The target is a bacterial polyhydroxyalkanoic acid synthase, or possibly one domain of it. Its site combines a helix bearing glutamates, a neighboring hydrophobic patch and the C-terminal tail.

Target sequence: MPAPTPLETIEREVWTTPEEFRHGLELAFPGRVAEHDGVLRVDGGEVAMEIELRSMTPRTIALLNLPRLKVSIRMTAGTLEQRAAMLTRMDLAMHRGGG

Starting antibody Fv: VH: EVQLVESGGGLVKPGGSLKLSCAASGFKFDHYFMSWVRQSPEKRLEWVATISYLGKMKYYPDSVKGRFTISRDNAKNTLYLQMSSLRSDDTAIYYCTRVENSYSPFDYWGQGTILTVSS VL: DIVVTQSPKFMSTSAGDRVSITCKARQDEDSYHNWYQQKPGQSPKLLIYRASNRFTGVPDRFTGSGSGTDFTLTISSVQSEDVADYFCQQIFLHLRTFGAGTKLELK

The two are predicted to dock like this:
Amino acid sequence: MPAPTPLETIEREVWTTPEEFRHGLELAFPGRVAEHDGVLRVDGGEVAMEIELRSMTPRTIALLNLPRLKVSIRMTAGTLEQRAAMLTRMDLAMHRGGG
Amino acid sequence: EVQLVESGGGLVKPGGSLKLSCAASGFKFDHYFMSWVRQSPEKRLEWVATISYLGKMKYYPDSVKGRFTISRDNAKNTLYLQMSSLRSDDTAIYYCTRVENSYSPFDYWGQGTILTVSS
Amino acid sequence: DIVVTQSPKFMSTSAGDRVSITCKARQDEDSYHNWYQQKPGQSPKLLIYRASNRFTGVPDRFTGSGSGTDFTLTISSVQSEDVADYFCQQIFLHLRTFGAGTKLELK
């Protein structure tokens, strides 16, 4: 029988800078964020993820100049329930772009 | 207990400048966005500035853009508002407010400091 | 600019009455709606966030409701300490716009 596939890459777009994103991530997961070779690794114990950030061209909406950041998340450990909870914790602490 | 204490208000002539300060305590200051909100003599509330955790993002409405600058010193737990080219319609109580993140309401407010712009 | 329309401007009621304050704002999936209370001589305080969630310490008699363009703050049984100005607010991205306010008084 084939093994269960791991959770796939999750894509987010947020309106922030890389430095502000890293700061918010550390707030959500205190003492559990490390950066190695441009990849942010978040260790939630039984659950873990790797995050890559890509700056995008800023966008002007209603005269605001919004920095845009593409956030690529790869879940590397944990059950589906644990992974969903980790993403919810990150989203509540950091809010996604669009909403 | 969360406390926000504004200072630096006063009487200023039109065209003048003034810098407001807000001393924050009872929470980890760099865990929060911060904002300034003003209230006119007619009791109308107007948001005037927001600053991100590290100060890399700053936002203003058109009414003050180009004249006001929000800043923060996380080492001193202090929020600032530098105001220039002041007009009579800038007369208000200025409140320091705490914001959890980009999409959050103003969850805690200071007592306010009064700015009067008059000849 | 974002326009937030709040009514009524003034409300005079009796203790124990049920009252409602309305707020009309544009519909947008990227927007959030909040309510603030300002008692006489005090700074504003957060009352309701994201349309219907009571902030810490807010009594159960305060209820927020609504979606789309119409939002309502309801006080199910007005008490003397509820004499205040009430403000709705829309957040769109980083822009924050207040309604003009409603003054609640007791007869």

H: and L: mark the binder's heavy and light chains, each numbered sequentially, while target residues carry no prefix. All structures and effects on binding here come from computational prediction, not measurement.

## Variant 1

What does lysine in place of H:Met57, in CDR-H2, do?

Result: Predicted affinity falls sharply. The methionine lies against target Thr16, Thr17, Glu20 and Pro67, whereas with lysine the complex cannot be modelled reliably. Despite the nearby glutamate, this spot probably suits a flexible, uncharged side chain. The starting design remains the reference, the best design so far.

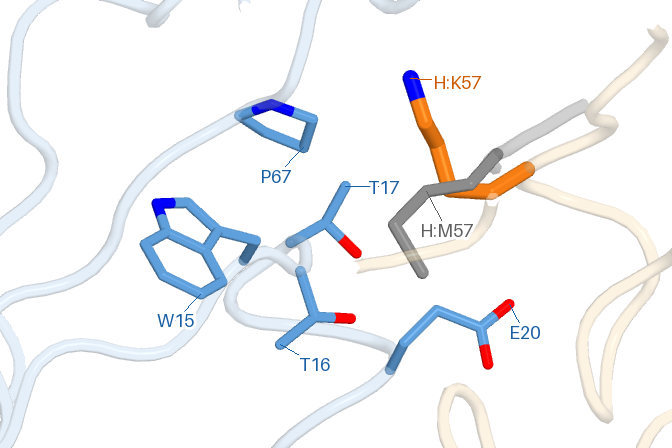
Lysine (orange) in place of H:Met57 (gray), with target Thr16, Thr17, Glu20 and Pro67 (blue). Dashes in these pictures mark polar contacts in a single prediction; the text goes by what most predictions agree on, which may be fewer bonds.

## Variant 2

How does phenylalanine in place of L:His94, in CDR-L3, fare?

Result: It brings a predicted gain. Histidine only grazes target Trp15, Leu64 and Leu66, while phenylalanine settles against them. A larger, nonpolar ring plausibly matches this hydrophobic patch better. This variant becomes the reference.

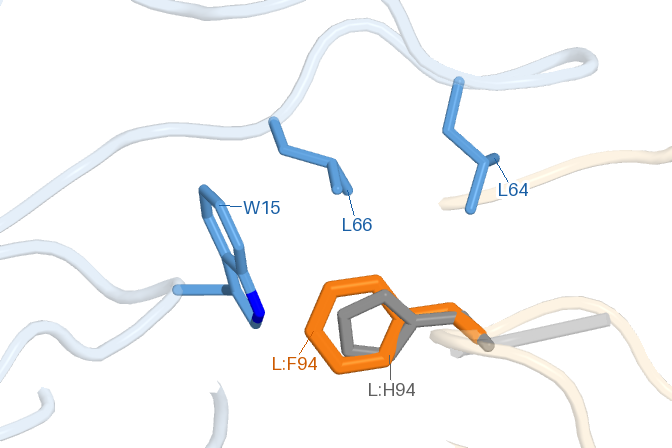
Phenylalanine in place of L:His94, beside target Trp15, Leu64 and Leu66.

## Variant 3

What follows from tyrosine in place of H:Ser52, in CDR-H2?

Result: A large predicted loss follows, so serine stays. Tyrosine still touches target Glu20 but lacks serine's hydrogen bond to it. H:Met57 also loses Glu20, and H:Tyr59 loses Leu64, suggesting that the bulky ring displaces its neighbors.

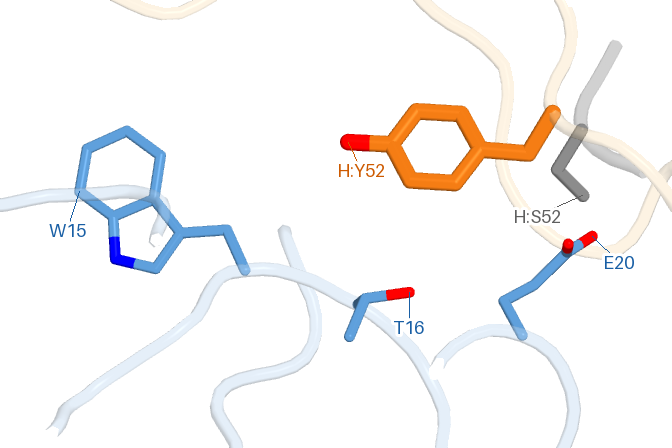
Tyrosine in place of H:Ser52, near target Trp15, Thr16 and Glu20.

## Variant 4

What about isoleucine in place of L:Ala51, in CDR-L2?

Result: Predicted affinity holds level, and the reference stands. Neither residue makes consistent contact with the target, so the added hydrophobic bulk apparently has nothing to meet.

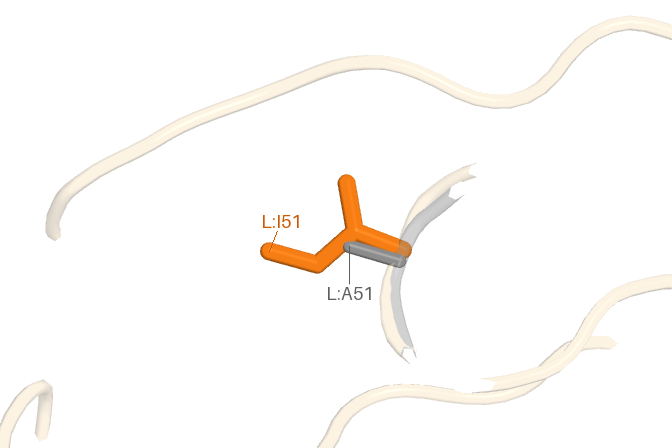
Isoleucine in place of L:Ala51, with no target residue close enough to show.

## Variant 5

What happens with serine in place of H:Asp30, tryptophan in place of H:Tyr53 and leucine in place of H:Phe106?

Result: Together they are expected to help, and all three enter the reference. In CDR-H2, tryptophan keeps the backbone hydrogen bond to target Glu20 and the contacts with His23 and Leu27, and also reaches Gly24. In CDR-H1, serine keeps the backbone hydrogen bond to His23 but no longer rests against it. Position H:106, in CDR-H3, has no lasting target contact either way. The broad indole may cover the helix surface that glycine leaves open, but no single replacement can be credited.

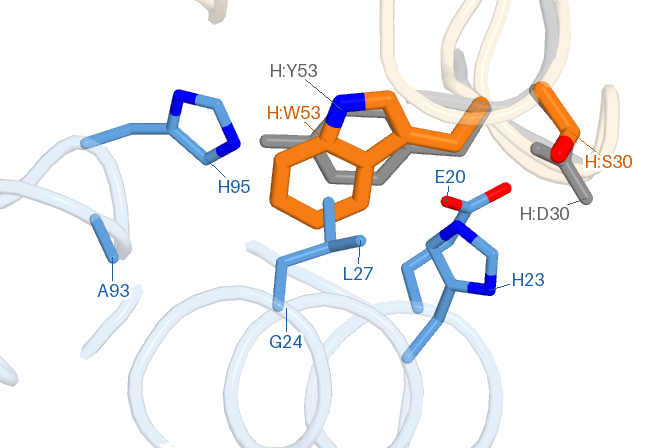
Tryptophan in place of H:Tyr53 and serine in place of H:Asp30, with target Glu20, His23, Gly24 and Leu27.

## Variant 6

How does tyrosine in place of H:Leu54, in CDR-H2, compare?

Result: It is expected to hurt badly and is dropped. Leucine nestles among target Glu19, Glu20 and His23, with a backbone hydrogen bond to Glu20. Tyrosine yields no dependable binding arrangement, perhaps because its long, rigid ring fits poorly against the helix.

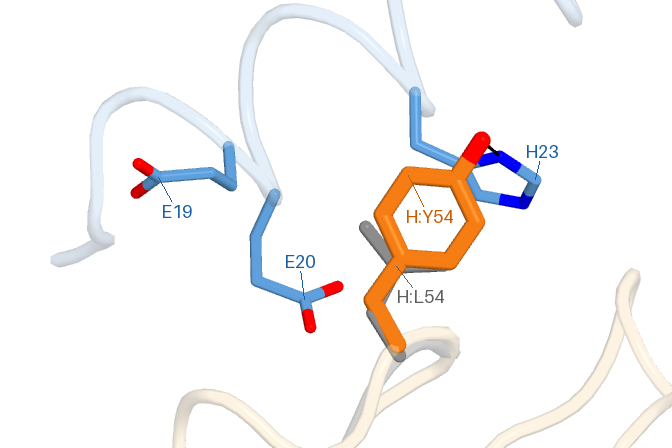
Tyrosine in place of H:Leu54, beside target Glu19, Glu20 and His23.

## Variant 7

What does arginine in place of H:Tyr103, in CDR-H3, do?

Result: Predicted affinity hardly moves, and tyrosine stays. The ring leans on target His95, whereas arginine only brushes Trp15, His95 and Gly97. That ring contact therefore seems to contribute little.

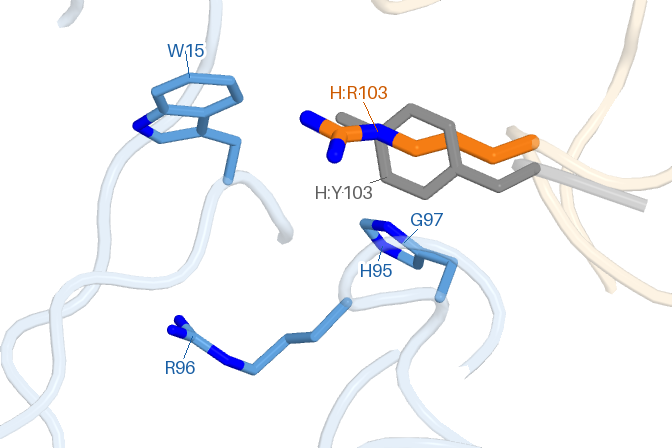
Arginine in place of H:Tyr103, near target Trp15, His95, Arg96 and Gly97.

## Variant 8

What comes of tyrosine in place of H:Asn101, in CDR-H3?

Result: No clear change is predicted, so the reference holds. Tyrosine keeps contact with target His95 but gives up asparagine's hydrogen bond. Elsewhere, H:Tyr103 loses His95 while H:Tyr59 gains Leu66, and these shifts may cancel.

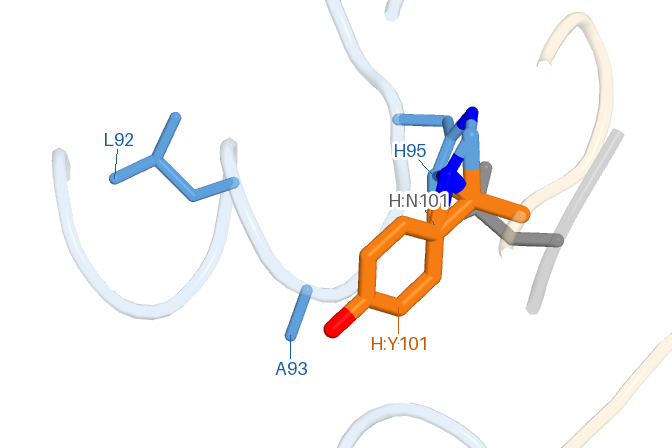
Tyrosine in place of H:Asn101, with target Leu92, Ala93 and His95.

## Variant 9

How do aspartate in place of H:Ser30, isoleucine in place of H:Tyr103 and leucine in place of L:Phe94 combine?

Result: Predicted binding is about the same, and none is kept. Aspartate again rests against target His23, isoleucine maintains the His95 contact, and leucine retains Leu64 and Leu66 while adding His95. H:Tyr59 gains Leu66, and H:Asn101 stops packing against His95. Leucine may be an adequate partner for the hydrophobic patch, though opposing effects could be hidden here.

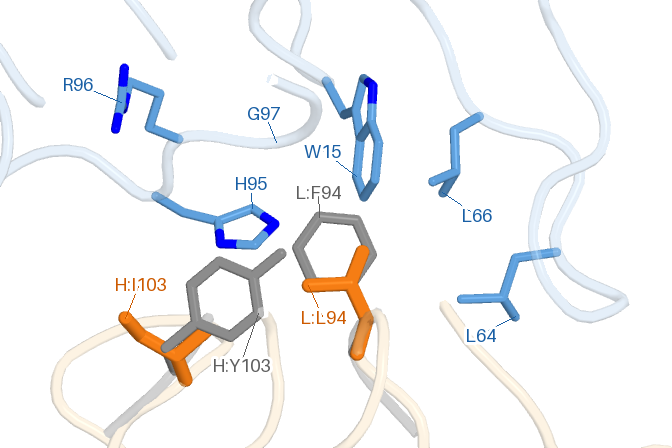
Leucine in place of L:Phe94 and isoleucine in place of H:Tyr103, with target Trp15, Leu64, Leu66 and His95.

## Variant 10

What is the effect of threonine in place of H:Leu54?

Result: The predicted loss is large, and leucine stays. Where leucine covers target Glu19, Glu20 and His23, threonine leaves the binder without a trustworthy placement. Shorter, polar and branched near the backbone, it probably cannot reproduce leucine's fit.

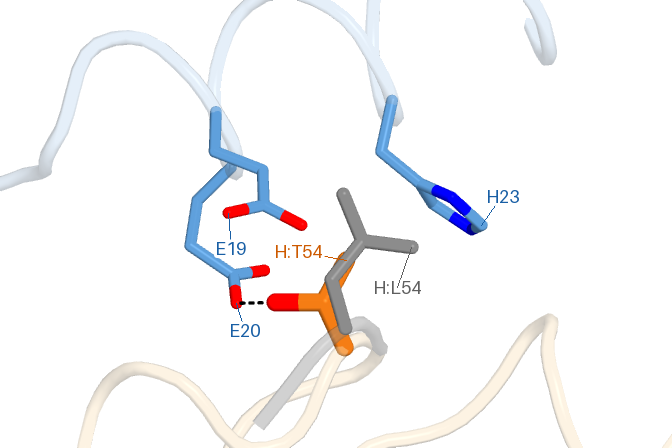
Threonine in place of H:Leu54, beside target Glu19, Glu20 and His23.

## Variant 11

What happens with tyrosine in place of H:Met57, leucine in place of H:Ser102 and asparagine in place of H:Tyr103?

Result: Predicted affinity falls steeply, and the set is discarded. In the reference, H:Met57 touches target Thr16, Glu20 and Pro67, H:Tyr103 touches His95, and H:Ser102 has no stable contact. The variant's complex is too uncertain to interpret. Losing methionine is a plausible cause, given variant 1, but the CDR-H3 replacements may contribute.

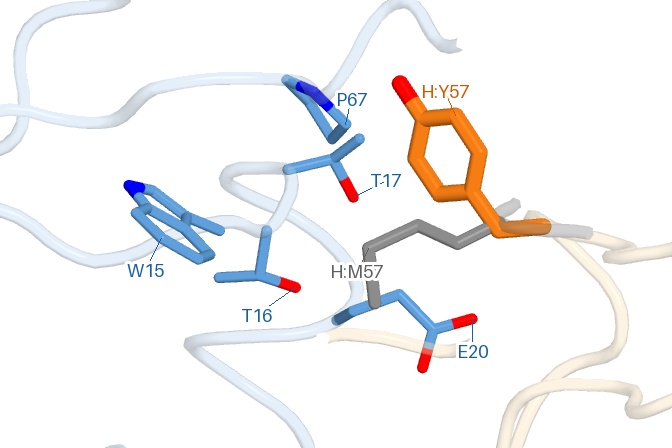
Tyrosine in place of H:Met57, near target Thr16, Thr17, Glu20 and Pro67.

## Variant 12

How does glutamine in place of H:Tyr103 fare?

Result: It is expected neither to help nor to hurt, and is not adopted. Glutamine lies against target His95 as tyrosine does, so this contact appears not to need an aromatic ring.

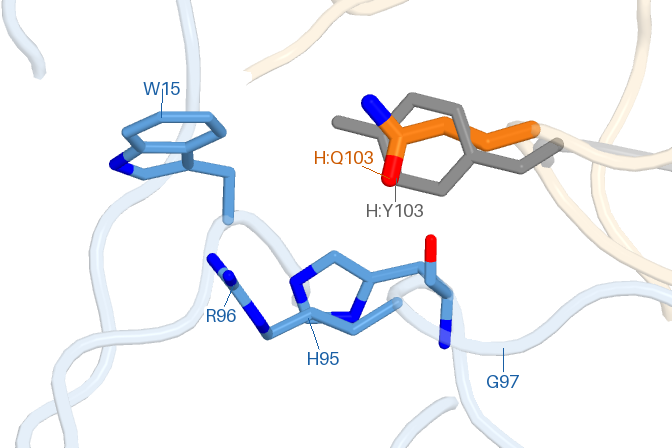
Glutamine in place of H:Tyr103, with target Trp15, His95, Arg96 and Gly97.

## Variant 13

What does aspartate in place of H:Tyr103 do?

Result: Predicted affinity is essentially unchanged, and the reference stands. Aspartate trades the contact with target His95 for packing and a salt bridge with Arg96. The cost of stripping water from both charges may offset their attraction.

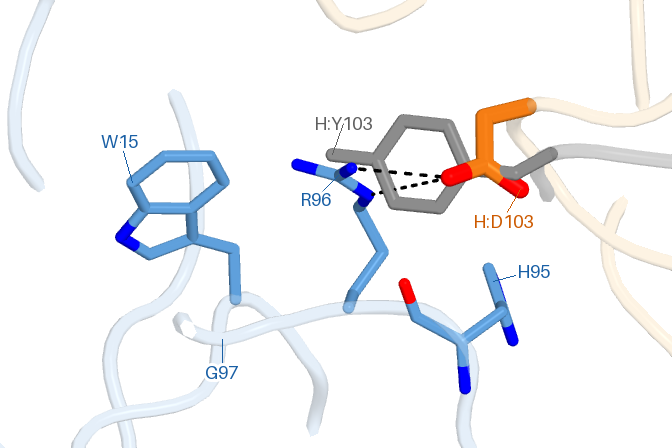
Aspartate in place of H:Tyr103, near target His95 and Arg96.

## Variant 14

What follows from phenylalanine in place of H:Leu54, valine in place of H:Gly55 and tryptophan in place of L:Tyr32?

Result: The trio gives a large predicted loss and is set aside. H:Leu54 and H:Gly55 both make backbone hydrogen bonds to target Glu20, while L:Tyr32, in CDR-L1, merely skims Gly97 and Gly98. No reliable complex emerges afterward. Added bulk may distort the CDR-H2 turn, although the three effects cannot be separated.

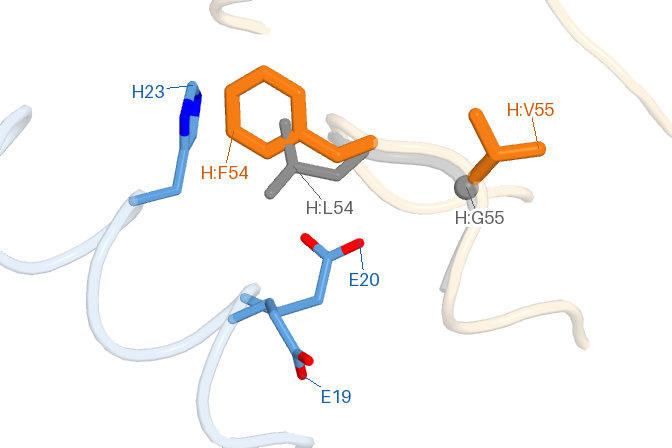
Phenylalanine in place of H:Leu54 and valine in place of H:Gly55, overlaid on the reference pose beside target Glu19, Glu20 and His23.

## Variant 15

How do leucine in place of H:Ser30, asparagine in place of H:Leu54 and tyrosine in place of H:Gly55 combine?

Result: They are expected to hurt severely, so none is retained. The reference residues make backbone hydrogen bonds to the target helix, H:Ser30 at His23 and the others at Glu20, but the variant has no credible placement. Losing leucine's nonpolar surface or glycine's backbone freedom could each be responsible.

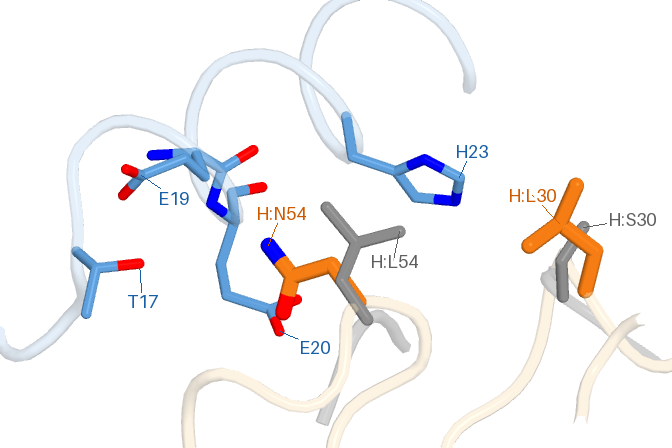
Asparagine in place of H:Leu54 and leucine in place of H:Ser30, overlaid on the reference pose near target Glu19, Glu20 and His23.

## Variant 16

What comes of leucine in place of H:Phe29, in CDR-H1?

Result: Predicted affinity rises, making this the reference. Neither residue steadily touches the target, yet H:Asn101 gains a hydrogen bond to the backbone of target Ala93. Position H:29 usually points into an antibody's core, so a smaller side chain may let the loops settle differently. Direct contacts do not explain the gain.

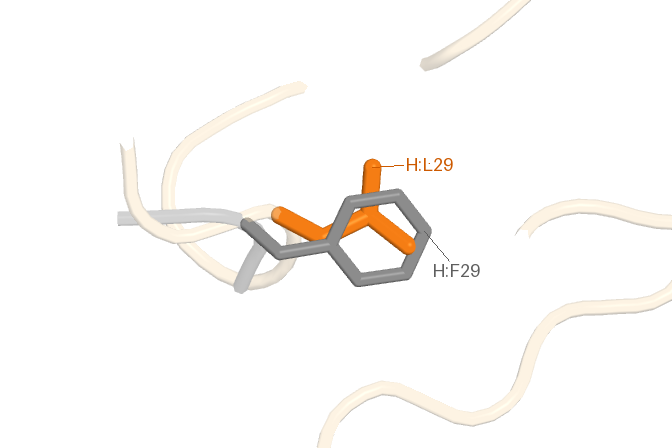
Leucine in place of H:Phe29, with no target residue near enough to draw.

## Variant 17

What happens with glycine in place of H:Leu54, tyrosine in place of H:Pro105 and isoleucine in place of L:Leu93?

Result: A large predicted loss leaves the reference as it is. H:Leu54 sits against the target helix, H:Pro105 in CDR-H3 against Gly97 and Gly98, and L:Leu93 in CDR-L3 against Ile61. The new contacts cannot be modelled with confidence. Removing the H:Leu54 side chain is a likely cause, though it is not isolated here.

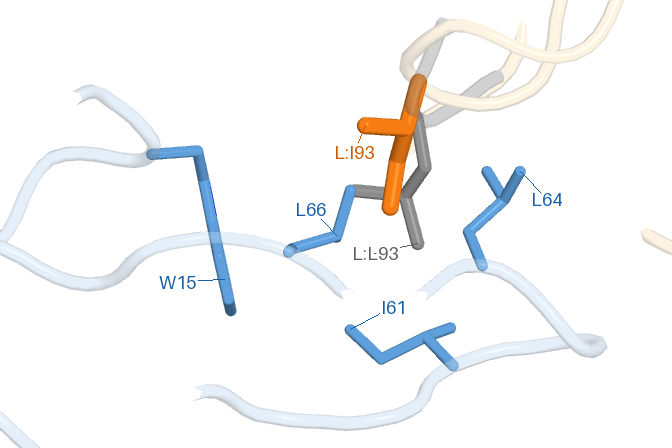
Isoleucine in place of L:Leu93, with target Trp15, Ile61, Leu64 and Leu66.

## The design and its target

The best design is variant 16, a large predicted gain over the start. It carries phenylalanine in place of L:His94, serine in place of H:Asp30, tryptophan in place of H:Tyr53, and leucine in place of both H:Phe29 and H:Phe106.

Final sequence: VH: EVQLVESGGGLVKPGGSLKLSCAASGFKLSHYFMSWVRQSPEKRLEWVATISWLGKMKYYPDSVKGRFTISRDNAKNTLYLQMSSLRSDDTAIYYCTRVENSYSPLDYWGQGTILTVSS VL: DIVVTQSPKFMSTSAGDRVSITCKARQDEDSYHNWYQQKPGQSPKLLIYRASNRFTGVPDRFTGSGSGTDFTLTISSVQSEDVADYFCQQIFLFLRTFGAGTKLELK

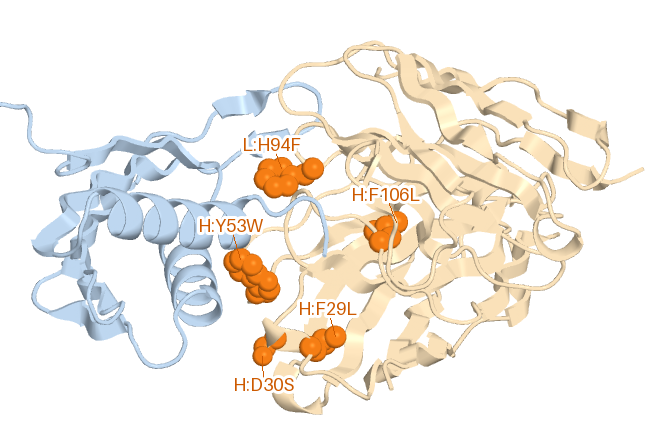
The whole final complex, with the target pale blue, the binder pale orange and side chains that differ from the start as orange spheres.

Above all, the predictions favor a CDR-H2 that surrounds target Glu20 with hydrogen bonds, from a small serine at H:52 and the backbone of H:53 through H:56. They favor leucine at H:54 and methionine at H:57. Tryptophan at H:53 and glycine at H:55 also appear suitable, although the evidence comes only from combined replacements.

At the patch formed by target Trp15, Leu64 and Leu66, the models prefer a hydrophobic side chain at L:94, with phenylalanine best supported. Toward the target's tail, H:Asn101 hydrogen-bonds to the backbone, H:Glu100 pairs with Arg96, and H:Pro105 meets Gly97 and Gly98. Nearby H:103 accepts charged, polar and nonpolar residues without predicted benefit. Away from the interface, leucine is favored over phenylalanine at H:29.

The predictions argue against a bulky ring at H:52, lysine at H:57, and exchanging H:Leu54 for an aromatic or small polar residue.